The target is methylated-DNA--protein-cysteine methyltransferase from Bacteroidales.

Target sequence: MSIFYYSSPVGILEIKSTESHITQLLFKESAKTSSENIPAVMKECIRQLDEYFSGNRKDFTLPLAPEGTTFQCSVWKALQTIPYGQTISYKELAERVEHPKACRAVGTANGRNPIVIIIPCHRVIAANGTLGGYAGGLDIKTILLKLEGIDRF

Starting minibinder sequence: SSEEDKKIEAIYEKIAEKLKKIGFSKRELKLYYQQVDWIMSLRRELVRSGGKDEFLAENYARALRQFFVFLQIAVKDNLEKAARRQ

Structure prediction before any mutation:
């Protein structure tokens, strides 16, 4: 397990990986010491994040291994279908996971996303157009959406 | 040096005062200071290394670029909000 503390426009991100897969990307209050050995998958993740935040990357092509229940993983897989610069509602997300009456459970799983940004939980908003919740707070959600060219929410 | 650090920190405080006046929220200011603290930490490490640690230099440059992306978005957003309220 390798750890890297990435400086981003939305604060400090703690990235965790194996030698072959990204397993976590989470908001942290402060940076700690990154691992001395940075595996190739981590270096590629850093490069793709640099490109994303500079506006030069819309899609991530990284091997991901988020840990969760079968339901959680189905939600996180469905999140990856939301294109850059677009949003969907929690109801539409529930429909995409073939559980259209489980909006609350889908919202909970969305909020437990272990790989933020790359699995784009920030692209899910409430049906009334309000932001709803976000693990990093609504100011961060706003910055990510505006970075992607979404000005109305 | 400690004196140079104090001068640089004073500049960031002057900027923070202006950001408060344009309407930065407490959370936006927290993000501002978090990034400033990280930038200053990397700068101190890079200076102690004699400026020759390429990994630290790359991380420092990244922190600065990402800080400017944050400011560009947050300042524009707050100026637009202020203009709508008149």
């Amino acid at each position: 397990m390798s750890i890297f503390y990435y400086s981003s426009p939305v604060g400090i991100l703690e990235i965790k990986s194996t030698e072959s897969h990204i397993t976590q990307l989470l908001f942290k209050e402060s940076a700690k010491t990154s691992s001395e050995n940075i595996p190739a998958v981590m270096k590629e993740c850093i490069r793709q994040l640099d490109e994303y935040f500079s506006g030069n990357r819309k899609d991530f092509t990284l091997p991901l291994a988020p840990e969760g229940t079968t339901f959680q993983c189905s939600v996180w897989k469905a999140l990856q279908t939301i294109p850059y610069g677009q949003t969907i509602s929690y109801k539409e997300l529930a429909e995409r996971v073939e559980h259209p009456k489980a909006c609350r459970a889908v919202g909970t799983a969305n909020g437990r996303n272990p790989i933020v940004i790359i699995i784009p939980c920030h692209r899910v908003i409430a049906a009334n157009g309000t932001l709803g919740g976000y693990a990093g707070g609504l100011d961060i959600k706003t910055i990510l959406l505006k970075l992607e060219g979404i000005d109305r929410f | 040096s400690s004196e140079e650090d104090k001068k640089i920190e004073a500049i960031y405080e002057k900027i923070a005062e202006k950001l408060k006046k344009i309407g930065f929220s407490k959370r936006e200011l927290k993000l501002y200071y978090q990034q400033v603290d990280w930038i200053m930490s990397l700068r101190r490490e890079l200076v102690r290394s004699g400026g020759k640690d390429e990994f630290l230099a790359e991380n420092y440059a990244r922190a600065l670029r990402q800080f400017f992306v944050f400011l560009q978005i947050a300042v524009k957003d707050n100026l637009e909000k202020a203009a709508r309220r008149q």

Every structure and outcome here is a computed prediction, and real binding may differ.

Our first mutant swaps the binder's Ser25 to Tyr and Gln66 to Tyr, and it is predicted to bind far worse than the starting design. Ser25, in a loop, hydrogen-bonds to the target's Asp139, which tyrosine hardly reaches. In helix 3, Tyr66 adds a hydrogen bond to the target's Asp50, but both it and the binder's Trp38 lose touch with the target's Ser7. Either swap could be responsible, and the start remains our working design.

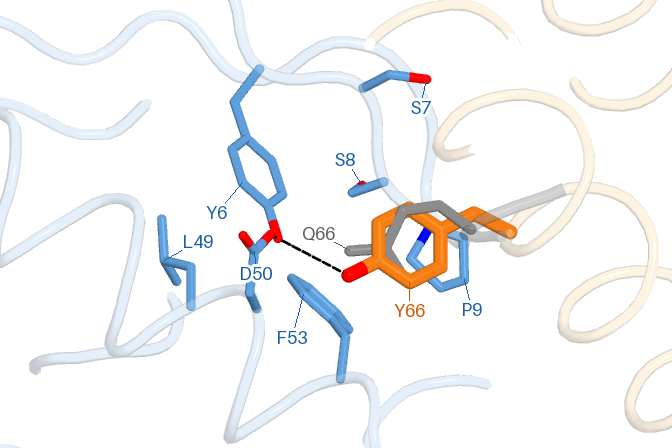
Gln66 to Tyr near the target's Tyr6, Pro9, Asp50 and Phe53, with the old side chain gray, the new one orange and target residues blue. Only one of the repeated predictions is pictured each time, with dashes for its possible hydrogen bonds; the discussion ignores those that don't recur across predictions.

Compared with the working design, the mutant carrying Lys30 to Met shows a predicted loss of affinity. This helix 2 lysine forms a salt bridge with the target's Glu29. Methionine is similarly long but uncharged and only grazes the glutamate, so the charge is probably what counts.

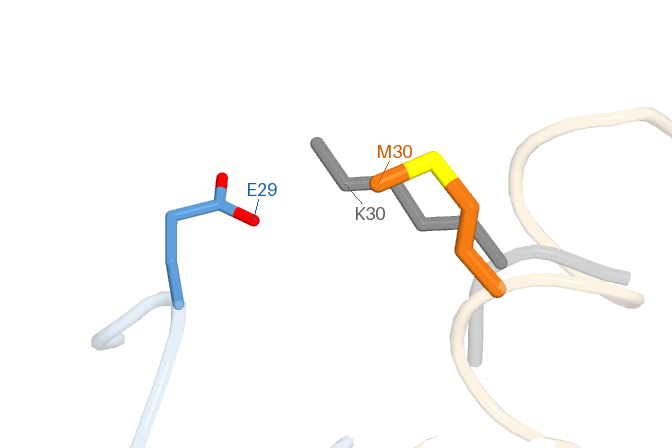
Lys30 to Met beside the target's Glu29.

With Glu28 to Ala installed, we expect an equivalent binder. Glu28, also in helix 2, sits near the like charge of the target's Asp139. Alanine removes that repulsion but offers almost no contact, and the effects may cancel. We keep the glutamate.

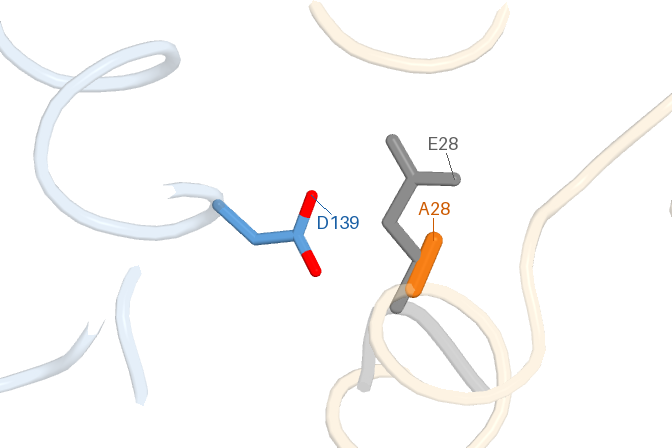
Glu28 to Ala beside the target's Asp139.

Carrying Glu28 to Asp, the binder is severely impaired in predicted binding, and cannot be placed reliably on the target. Aspartate keeps the negative charge on a shorter arm, perhaps less able to turn away from the target's Asp139, and it is also less suited to a helix.

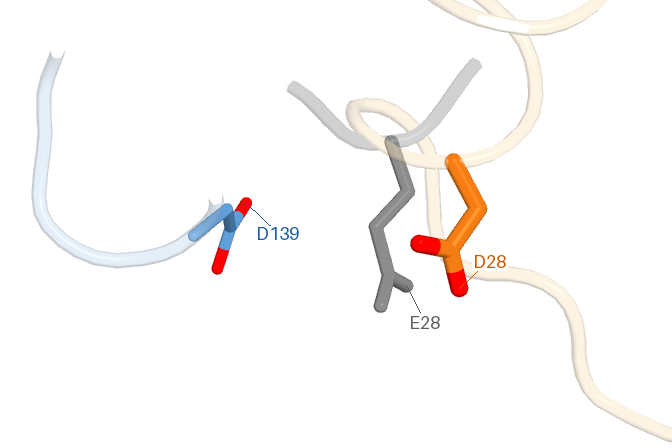
Glu28 to Asp, shown with the target's Asp139.

Next to the working design, the Asn59 to Phe mutant shows a large loss of computed affinity. Asn59, in helix 3, just brushes the target's Phe4. We might imagine two rings stacking here, but no trustworthy complex emerges, and the contacts cannot tell us why.

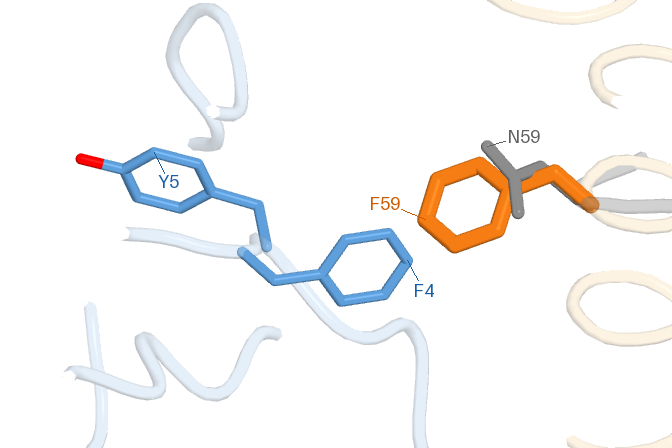
Asn59 to Phe, overlaid on the earlier design's pose, near the target's Phe4 and Tyr5.

With Gln35 to Lys in helix 2, we should get a far inferior binder, by prediction. The glutamine skims the target's Ser8 and Pro9, whereas lysine hydrogen-bonds to the backbone of both and rests against the proline. These added contacts don't explain the drop, though confining a charge with no acidic partner could be costly.

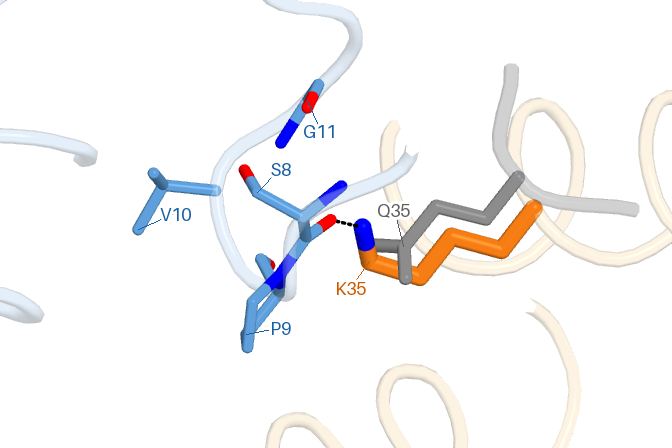
Gln35 to Lys along the target's loop from Ser8 to Gly11.

Carrying Arg27 to His, Leu31 to Val, Phe55 to Arg and Asn59 to Pro, the binder is heavily impaired in modelled binding, with no dependable pose. The first three original residues lie against the target's Asp139, Val10 and Phe4, respectively. Shrinking one hydrophobic side chain, charging another and putting proline in a helix could each hurt, but we can't separate them.

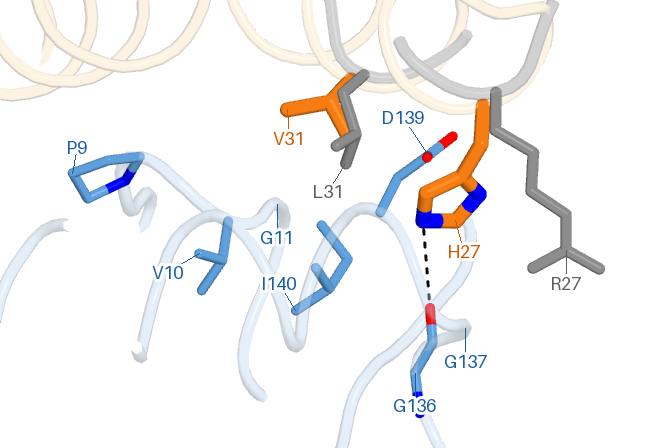
Leu31 to Val and Arg27 to His, shown with the target's Val10, Asp139 and Ile140.

Relative to the working design, the Arg27 to Ser mutant shows a predicted gain in affinity. In helix 2, the arginine leans on the target's Asp139 without forming a salt bridge. Serine keeps the contact and adds a hydrogen bond, so a short hydroxyl may fit here more easily than a long, flexible side chain. This becomes the working design.

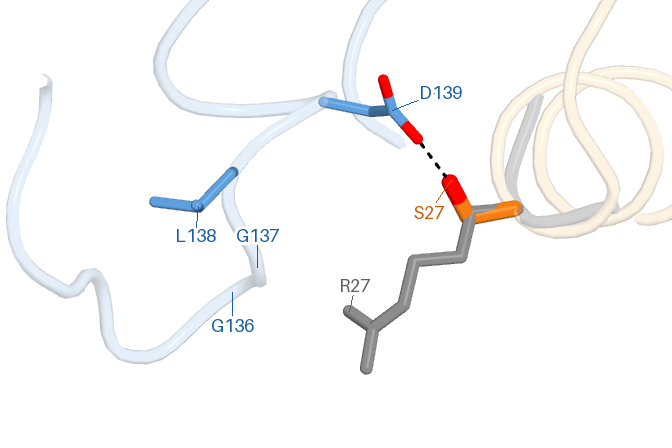
Ser replacing Arg27 beside the target's Gly136 to Asp139.

With Ser27 to Gly and Ala63 to Leu, the binder is expected to prove about equivalent. Glycine gives up the hydrogen bond to the target's Asp139, while position 63 in helix 3 stays at the fringe of the target's Ser7. Elsewhere, the binder's Trp38 shifts toward the target's Gly11 and Ile12, and its Arg62 gains a hydrogen bond to the target's Tyr6. These may compensate, or serine's bond may matter less than it seemed. Neither swap is kept.

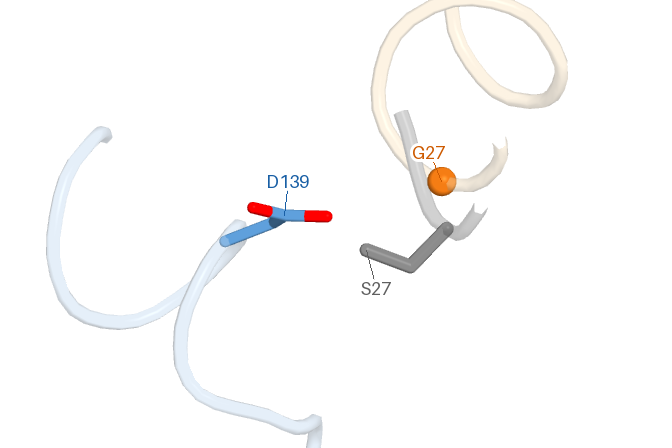
Ser27 to Gly beside the target's Asp139.

Carrying Gln34 to Leu, Trp38 to Tyr, Arg65 to Phe and Phe70 to Tyr, the binder is impaired in predicted binding. Leu34 trades backbone hydrogen bonds to the target's Ile12, Lys28 and Glu29 for packing alone. Tyr38 reaches the target's Tyr5, Phe65 meets its Ser54, and Tyr70 stays on its Pro9 and Ile143. Meanwhile, the binder's Asp77 loses packing against the target's Lys146. No single culprit stands out.

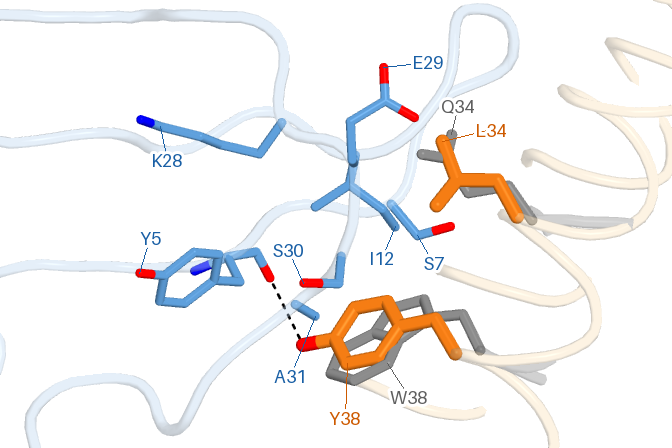
Trp38 to Tyr and Gln34 to Leu near the target's Tyr5, Ser7, Ile12 and Glu29.

Against the working design, the mutant with Glu28 to Asp, Lys30 to Tyr, Arg62 to Ile and Ile73 to Lys shows a steep loss of predicted affinity, and its placement is uncertain. Asp28 has already fared badly alone. The other swaps remove salt bridges to the target's Glu29 and Asp50, and put a charge where Ile73 meets the target's hydrophobic Ile143 and Leu147.

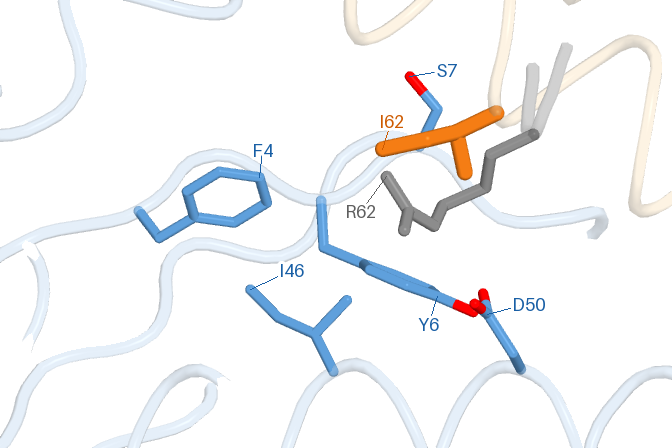
Arg62 to Ile, shown with the target's Tyr6, Ile46 and Asp50.

With only Ile73 to Leu, the prediction is a much inferior binder. From helix 3, isoleucine touches the target's Ile143, Lys146 and Leu147, but leucine retains only Leu147. The binder's Glu28 also slips off the target's Asp139. These side chains differ only in where they branch, so shape appears to matter as well as hydrophobicity.

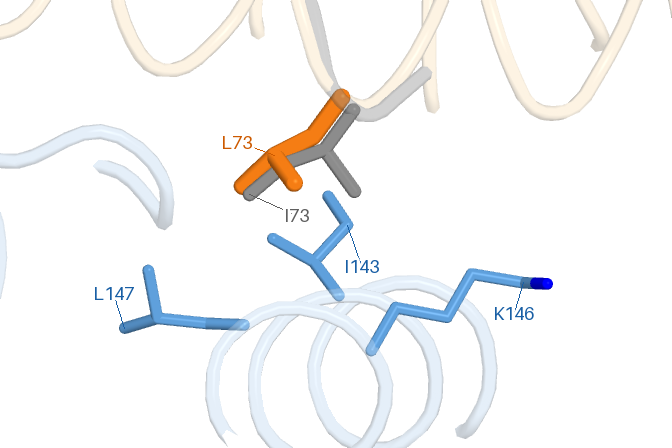
Ile73 to Leu facing the target's Ile143, Lys146 and Leu147.

Carrying Glu28 to Gln, Phe70 to Met, Lys76 to Pro and Asp77 to Ile, the binder is improved in predicted binding. Gln28 keeps contact with the target's Asp139 without the repulsion. Met70 holds the target's Pro9 but releases its Ile143, and Ile77 lies against the target's Lys146 with no salt bridge. Position 76 makes no lasting contact either way. Removing the like charge while preserving packing may help, but no swap is tested alone. All four enter the working design.

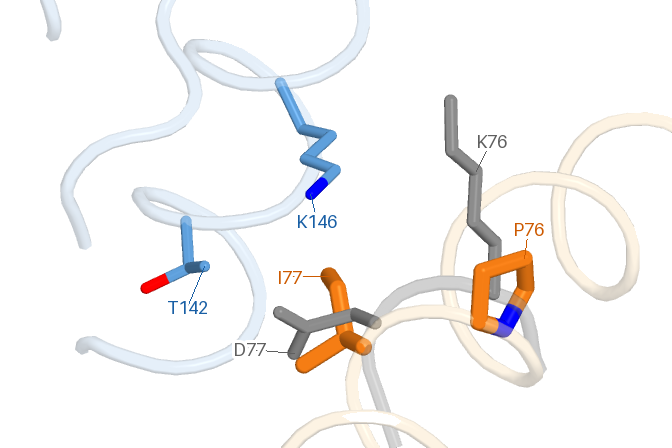
Asp77 to Ile and Lys76 to Pro near the target's Thr142 and Lys146.

Compared with that working design, the mutant with Gln34 to Ile and Trp38 to Asn shows a gain in computed affinity. Ile34 gives up backbone hydrogen bonds and packs against the target's Ile12 and Glu29. Where tryptophan spread over the target's Tyr5, Ser7 and Ala31, asparagine hydrogen-bonds to Ser7 and touches Ile12. The binder's Lys30 and Gln35 also settle against the target's Glu29 and Pro9, respectively, suggesting that helix 2 sits more snugly. We carry both swaps forward.

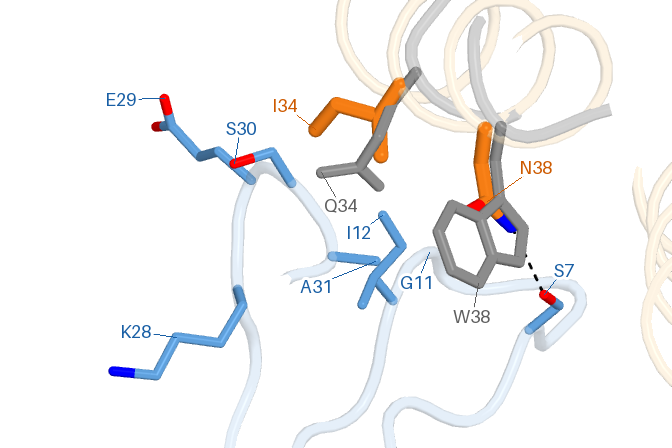
Trp38 to Asn and Gln34 to Ile near the target's Ser7, Ile12 and Glu29.

With Leu31 to Phe, Asn38 to Leu, Asn59 to His and Ile73 to Leu, we expect a markedly inferior binder, and no convincing pose is found. Leu73 was damaging alone and might suffice. In addition, Leu38 cannot make asparagine's hydrogen bond to the target's Ser7, and new rings appear where the old side chains met the target's Val10 and Phe4.

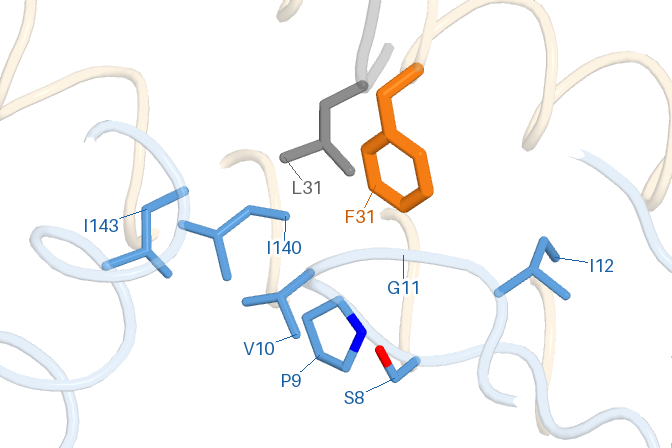
Leu31 to Phe, shown with the target's Pro9, Val10, Ile140 and Ile143.

Carrying Ser27 to Arg, Gln28 to Glu, Gln66 to His and Met70 to Phe, the binder is essentially unchanged in predicted binding. Hydrogen bonds from the binder's positions 25 and 27 to the target's Asp139 disappear, and the like charge returns. However, His66 bonds to the target's Ser7 backbone and reaches its Phe53, while Phe70 regains its Ile143. Gains may balance losses, and the working design stands.

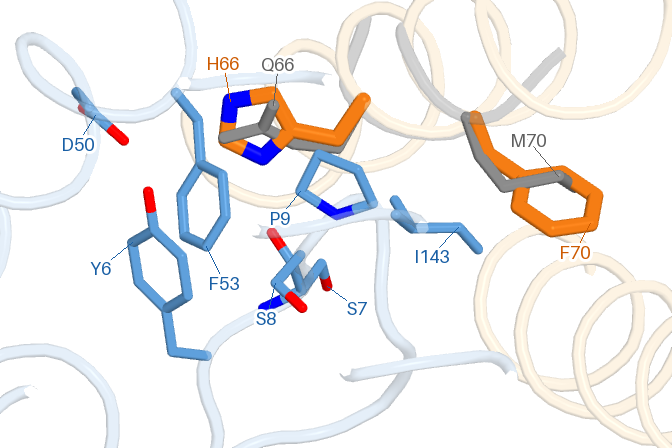
Gln66 to His and Met70 to Phe near the target's Ser7, Pro9, Phe53 and Ile143.

The best design overall combines Arg27 to Ser, Glu28 to Gln, Gln34 to Ile, Trp38 to Asn, Phe70 to Met, Lys76 to Pro and Asp77 to Ile. It is predicted to bind far better than the start, with a confidently modelled interface.

Final sequence: SSEEDKKIEAIYEKIAEKLKKIGFSKSQLKLYYIQVDNIMSLRRELVRSGGKDEFLAENYARALRQFFVMLQIAVPINLEKAARRQ

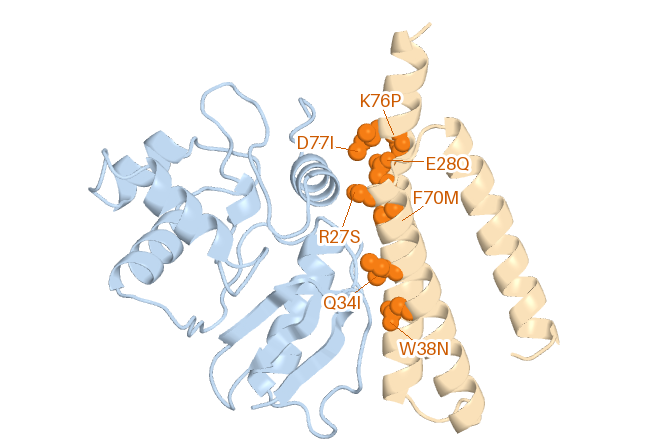
The final complex, with the target pale blue, the binder pale orange and side chains that differ from the start as orange spheres.

So what does this target want? The clearest predictions favor isoleucine at binder position 73, against the target's Ile143 and Leu147, and lysine at 30, paired with its Glu29. Around its Asp139, they lean toward serines at 25 and 27 and neutral glutamine at 28, although those hydrogen bonds appear replaceable. Ile34 and Asn38 are favored as a pair over the target's Ile12 and Ser7.

The binder's Gln35, Gln66, Val69 and Met70 surround the target's Pro9, and histidine at 66 with phenylalanine at 70 seems tolerable. Leu31 covers the target's Val10, Phe55 its Phe4 and Ile77 its Lys146, while Arg62 pairs with its Asp50, though none of these four is tested alone.

The predictions argue against aspartate at 28, methionine at 30, lysine at 35, phenylalanine at 59, leucine at 73, and tyrosines together at 25 and 66. They also caution us against assuming that extra contacts or a conservative swap will preserve binding.